Designing a minibinder against the bacterial NAD-reducing hydrogenase subunit HoxF

Target sequence: MDEDDCMVNIAKFYLDFTQDESCGKCTPCRIGTKRMYEILDKITIGEGTMEDITKLRNLGKMIKDSALCGLGQTAPNPVLSTLEYFYDEYLAHIQDKRCPAGACKALAKYKIDADKCIGCTACARVCPVNCIEGKPKQKHVIDAEKCIACGACYTACKFDAVIRP

Starting binder: SKRRKEVIANIIANMLVMALGFTLEEKEEYAENFGRKDIEKLINRAKSPRVKKILEKLLNADEEFLEAFIKEFRKVMKEEYEFIIHHQ

Folding the sequences together gives this model.
Amino acid sequence: MDEDDCMVNIAKFYLDFTQDESCGKCTPCRIGTKRMYEILDKITIGEGTMEDITKLRNLGKMIKDSALCGLGQTAPNPVLSTLEYFYDEYLAHIQDKRCPAGACKALAKYKIDADKCIGCTACARVCPVNCIEGKPKQKHVIDAEKCIACGACYTACKFDAVIRP
Amino acid sequence: SKRRKEVIANIIANMLVMALGFTLEEKEEYAENFGRKDIEKLINRAKSPRVKKILEKLLNADEEFLEAFIKEFRKVMKEEYEFIIHHQ
């Protein structure tokens, strides 16, 4: 529950939980948190923009300014905290289309560094979906569309040529 | 990292305060006195499998995380209590 956790994805999970488990009394709070969830979902699938960060901050402020109950005052805080303390993780998702923790499956793509690959074929042999192409002693290439992000190729490569997300 | 644990602990505290439905009196009491002995009692309040699963994960967390959770839970209770008494 620590270094392997994606803070953007955790903020999204929190808002999903809010939709399912809250009392629902405050309509502006409920609608606002649903909109925040939609923005975070965009970010976790690689479709986020820098404007989305501004939108999240503005929504958090609007919810707190409009809230009639204690829940509305506290509900945006987890998202705002992740924006404050883990801004670099948000930038990675938005600018690099990469999840540093590897938790966002739409962004969890493995790649092979051609400069380090010697063509030993270990990665191709372990791939459960056979998405790695290459002849012996030739560089191997992962088909990102077929990859299921299982990590077997990373574990199998003895030359550190597999780049994990 | 220590900061990451604190933020995750705050997230879990917010989720549980939302899901478990505490009275104003309970918020006042827990803002000052919530402790490790109270964590096990939270399972008795849980009504959904999702919340019970979160609590089970919490009970199996390491001591450093549990201490962060206790601190953040007290903070959330205090923030909500103070908002309510000043905006009634």

All structures and binding effects described here were computed, and none has been checked by experiment.

1. The first variant combined R3E and E80R. Binder R3 had rested against target Y85, while binder E80 had touched target G70 and T74, hydrogen bonding to the latter. Predicted binding was weaker, so the starting design remained the current lead. E3 still reached Y85 and R80 kept the hydrogen bond, but the G70 contact disappeared, and binder N14 lost target Y14 and P78. The long arginine may have fitted poorly, although the two charge reversals were not separated.

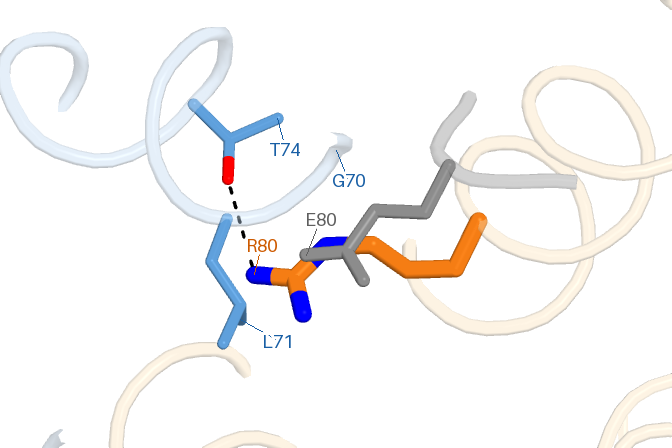
E80R beside target G70, L71 and T74, with the old side chain in gray, the new one in orange and target residues in blue. These views use one predicted model apiece and draw its polar contacts as dashes; the text goes by what most predictions agree on, which may be fewer bonds.

2. I11K and F83M came next. Binder I11 had sat against target I10, Y14 and P78, and binder F83 against target C69, G70 and Q73. The modelled interface deteriorated sharply, and the pair was dropped. No reliable bound arrangement emerged, leaving no new contacts to inspect. Burying a charged lysine among hydrophobic side chains was a plausible cause, but replacing the phenylalanine may also have mattered.

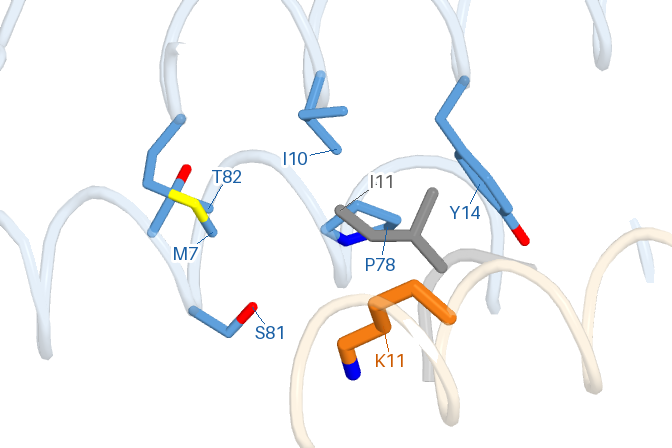
I11K with target M7, I10, Y14, P78, S81 and T82.

3. This variant paired N14H with F83L. Binder N14 had contacted target Y14 and P78, and F83 had covered the target's C69, G70 and Q73. Predicted binding was essentially unchanged, and neither mutation was kept. H14 added target T74 to its neighbours, whereas L83 only grazed G70, Q73 and T74, and a few contacts elsewhere slipped. A gain from histidine might have offset a loss from leucine.

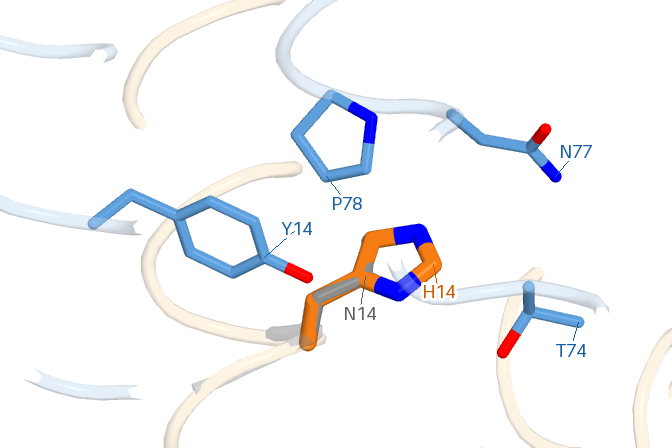
N14H with target Y14, T74, N77 and P78.

4. R4F replaced a binder arginine that had touched target D2, E3, M7 and F86, hydrogen bonded to the D5 backbone and formed a salt bridge with E89. The modelled interface neither improved nor deteriorated appreciably, and the current lead stood. F4 retained only M7 and F86, while binder V7 gained target Y85. The arginine's polar links therefore seemed dispensable, perhaps because water competes well for such interactions.

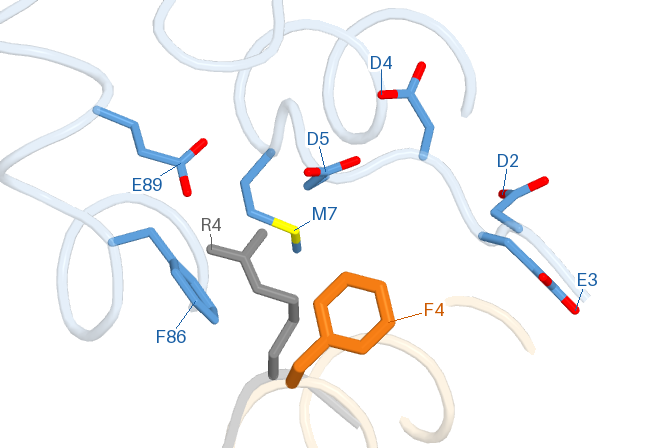
R4F with target D2, E3, D4, D5, M7, F86 and E89.

5. M15H was tested with F83Q. Binder M15 had nestled among the target aromatics F13, Y14 and F17, and F83 had lain over target C69, G70 and Q73. Together they were predicted to diminish binding severely, and both were discarded. The binder could not be placed with confidence. Each mutation had made a hydrophobic contact residue more polar, so either could have been responsible.

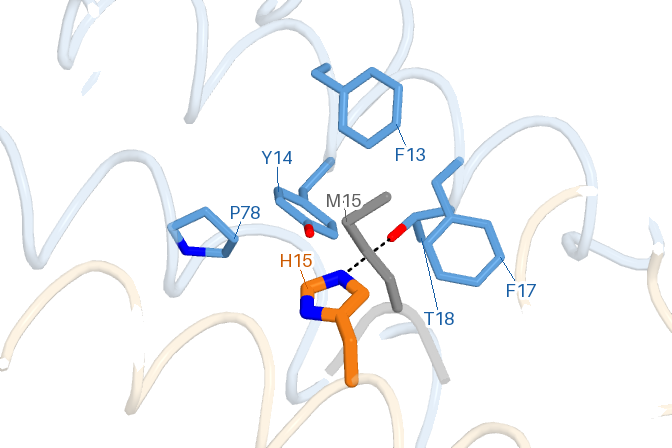
M15H with target F13, Y14, F17, T18 and P78.

6. R4E and M18A altered two positions in the binder's first helix. R4 had touched target M7, F86 and several acidic residues, and M18 had contacted target T18, S22 and L71. Predicted binding stayed about level, and the pair was not adopted. E4 kept M7, F86 and the target's E3 but put a negative charge near D5, while A18 touched only L71. Either both changes were tolerated or their effects cancelled.

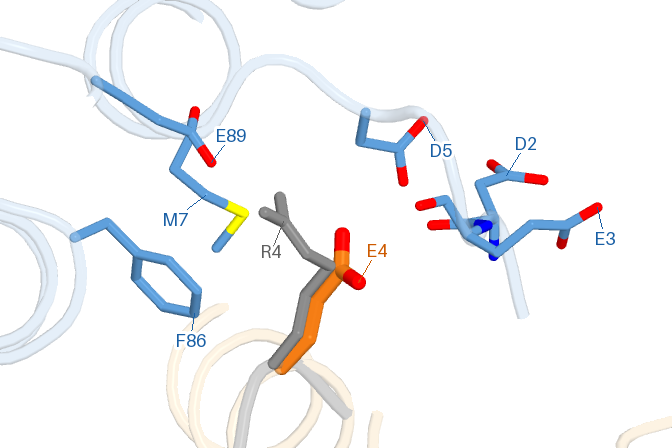
R4E with target D2, E3, D5, M7, F86 and E89.

7. E80W changed only the binder glutamate that had touched target G70 and hydrogen bonded to T74. The modelled interface deteriorated, so E80 stayed. Tryptophan kept G70 but lost T74. Binder N14 also lost target Y14 and P78, and binder F83 lost target C69, despite new contacts from the binder's fourth helix. The bulky ring probably disturbed the fit as well as removing the hydrogen bond.

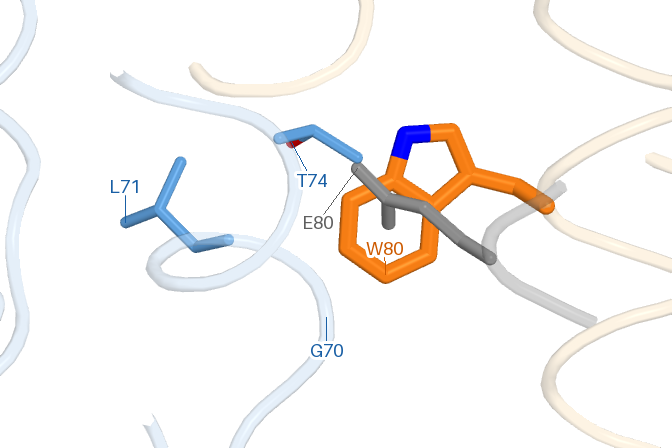
E80W with target G70, L71 and T74.

8. M15V was combined with E79S. Binder M15 had reached target F13, Y14 and F17, whereas binder E79 had only brushed target T74 and N77. Weaker binding was predicted, and the current lead was retained. V15 no longer reached F13, and S79 made no lasting contact. Valine was probably too short for the aromatic patch, though its effect was not isolated.

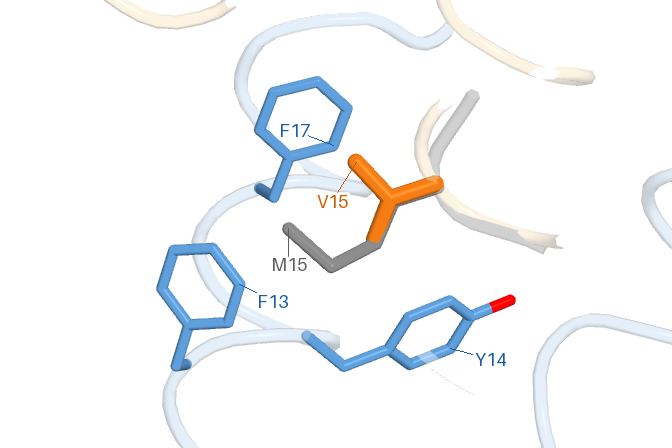
M15V with target F13, Y14 and F17.

9. V7Y and I8V changed neighbours in the first helix. Binder V7 had contacted target M7 and F86, and binder I8 target M1 and M7. These mutations were predicted to diminish binding and were set aside. V8 kept both partners, but Y7 traded M7 for S81 and Y85, and binder R4 lost target F86. The larger tyrosine may have crowded this end of the interface.

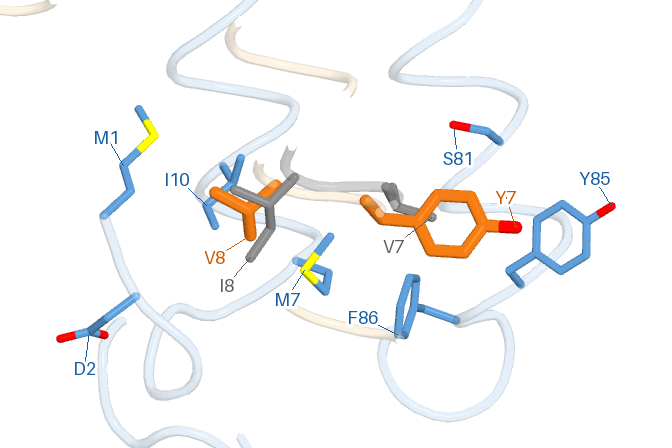
V7Y and I8V with target M1, D2, M7, I10, S81, Y85 and F86.

10. R4N accompanied M15W. Binder R4 had contacted target M7, F86 and the nearby acidic residues, and M15 the target's F13, Y14 and F17. Predicted binding was far weaker, and the starting design remained the current lead. The model gave no dependable placement. Since position 4 had tolerated two very different replacements, the likelier cause was a rigid tryptophan where flexible methionine had fitted.

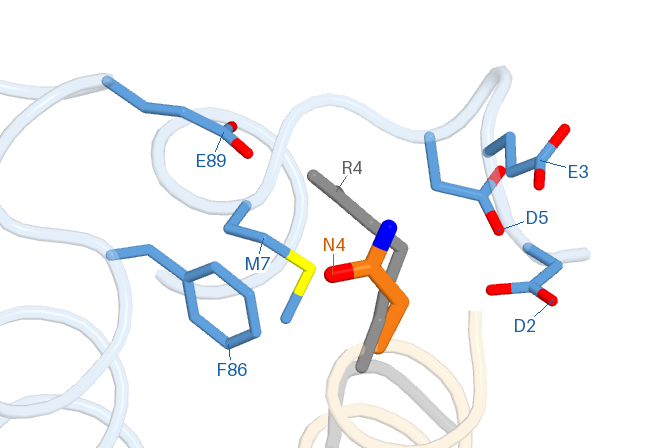
R4N, with the variant overlaid on the earlier design's pose, beside target D2, E3, D5, M7, F86 and E89.

11. S1Q was paired with M18A. Binder S1 had made only slight contact with target E3, and binder M18 had lain against target T18, S22 and L71. The modelled interface improved, making this variant the current lead. Q1 had no persistent partner, A18 lightly touched target T18, E21, S22, C23 and L71, and several contacts elsewhere vanished. The contacts did not explain the gain. Alanine may have eased crowding, but it had brought no net benefit alongside R4E, so credit remained uncertain.

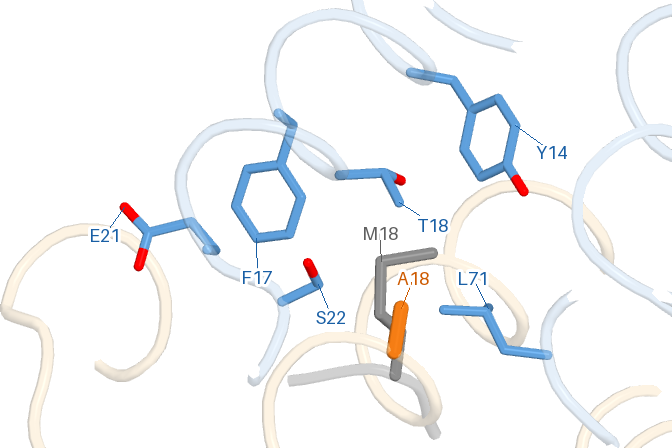
M18A with target Y14, F17, T18, E21, S22 and L71.

12. I11T and N14H were introduced together. In the current lead, binder I11 had touched target I10 and Y14, and binder N14 target Y14 and P78. Predicted binding was stronger, and both were carried forward. T11 contacted Y14 and P78, H14 again added target T74, and binder F83 regained target G70. Compact, uncharged threonine may have fitted where lysine could not, while the histidine ring offered more surface than asparagine. Neither was tested alone.

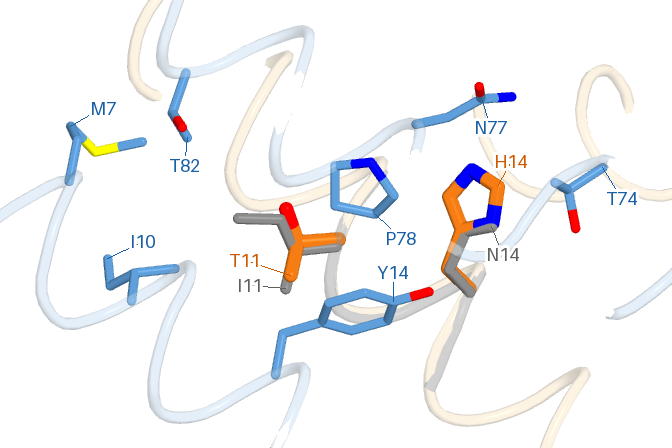
I11T and N14H with target M7, I10, Y14, T74, N77, P78 and T82.

13. E80Q replaced the binder carboxylate beside target G70 and T74, hydrogen bonded to T74, with an amide. This mutation was predicted to boost binding and joined the current lead. Q80 preserved those interactions, and a backbone hydrogen bond appeared between binder A18 and target C23, although binder R45 approached the like-charged target K25 and binder A19 lost target F17. Glutamine probably suited this uncharged patch by keeping glutamate's size and hydrogen bonding at a lower cost for shedding water.

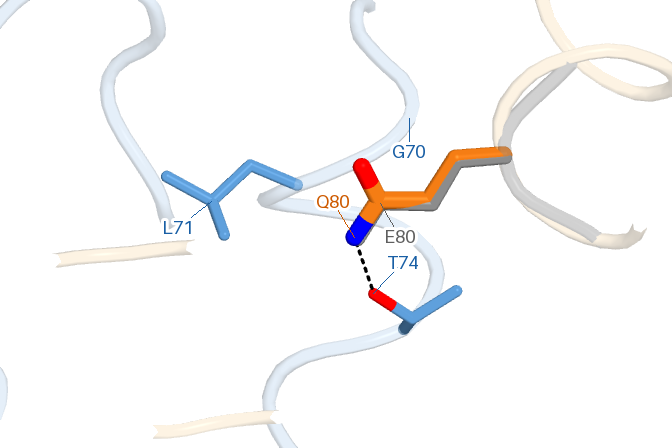
E80Q with target G70, L71 and T74.

14. A19L and E79I added hydrophobic side chains. Binder A19 had contacted target E21, and binder E79 had skimmed target T74 and N77. The modelled interface deteriorated greatly, and neither was retained. L19 reached target F17, T18 and E21, and I79 settled against T74. However, binder A18 lost target T18 and its hydrogen bond to C23, and binder M15 lost target F13. The added bulk may have displaced the first helix, outweighing the new contacts.

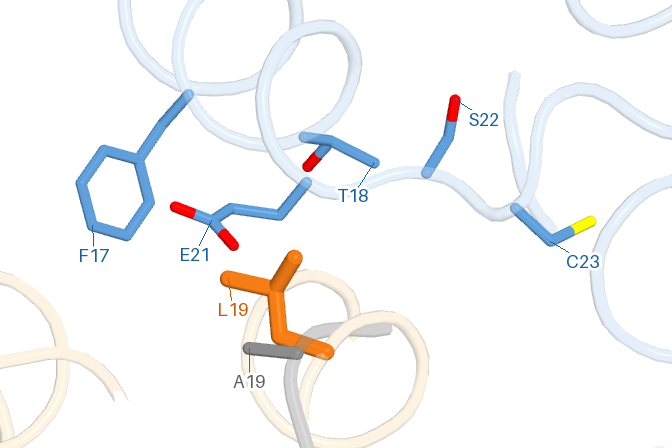
A19L with target F17, T18, E21, S22 and C23.

15. A18M was combined with Q80H. Binder A18 had touched target T18 and L71 and made the backbone hydrogen bond to C23, while binder Q80 had contacted target G70 and hydrogen bonded to T74. Predicted binding was weaker, so the current lead was kept. H80 preserved its predecessor's interactions and added L71. M18 retained T18 and L71 but lost the C23 bond, suggesting that methionine hindered a close backbone approach, though histidine may have shared responsibility.

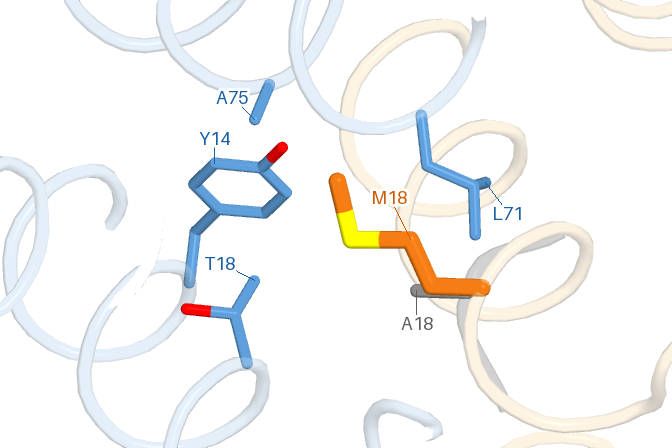
A18M with target Y14, T18, L71 and A75.

The best design overall was variant 13, carrying S1Q, I11T, N14H, M18A and E80Q. Its interface was modelled with confidence, and its predicted binding was much stronger than that of the starting design.

Final binder: QKRRKEVIANTIAHMLVAALGFTLEEKEEYAENFGRKDIEKLINRAKSPRVKKILEKLLNADEEFLEAFIKEFRKVMKEQYEFIIHHQ

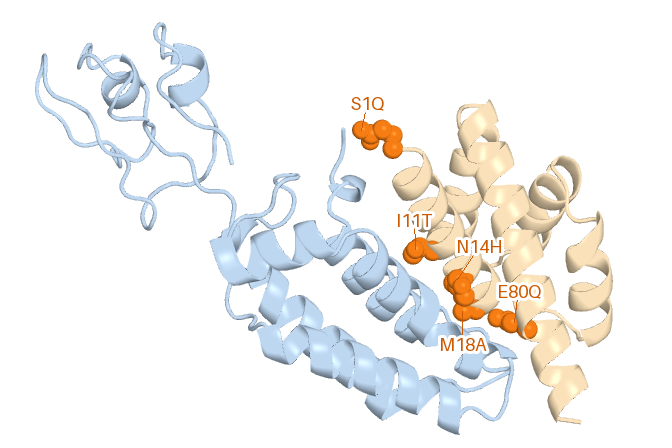
The whole final complex, with the target in pale blue, the binder in pale orange and side chains that differ from the start as orange spheres.

The predictions favored a close-fitting first helix, with small hydrophobic V7 against target M7 and F86, compact T11 and the H14 ring against target Y14 and P78, and flexible M15 among target F13, Y14 and F17. Small binder residues at 18 and 19 appeared to leave room for a backbone hydrogen bond to target C23. In the binder's fifth helix, neutral Q80 suited target G70 and T74, with F83 retained over target C69, G70 and Q73. Binder S48 and R50 supplied polar links to the target's acidic D20 and E21 region but were never varied, while position 4 seemed permissive.

The predictions argued against tryptophan at binder position 80 and, less certainly because the mutations were paired, against arginine or histidine there, lysine at 11, replacing M15, a polar residue at 83 and extra bulk at 7, 18 or 19.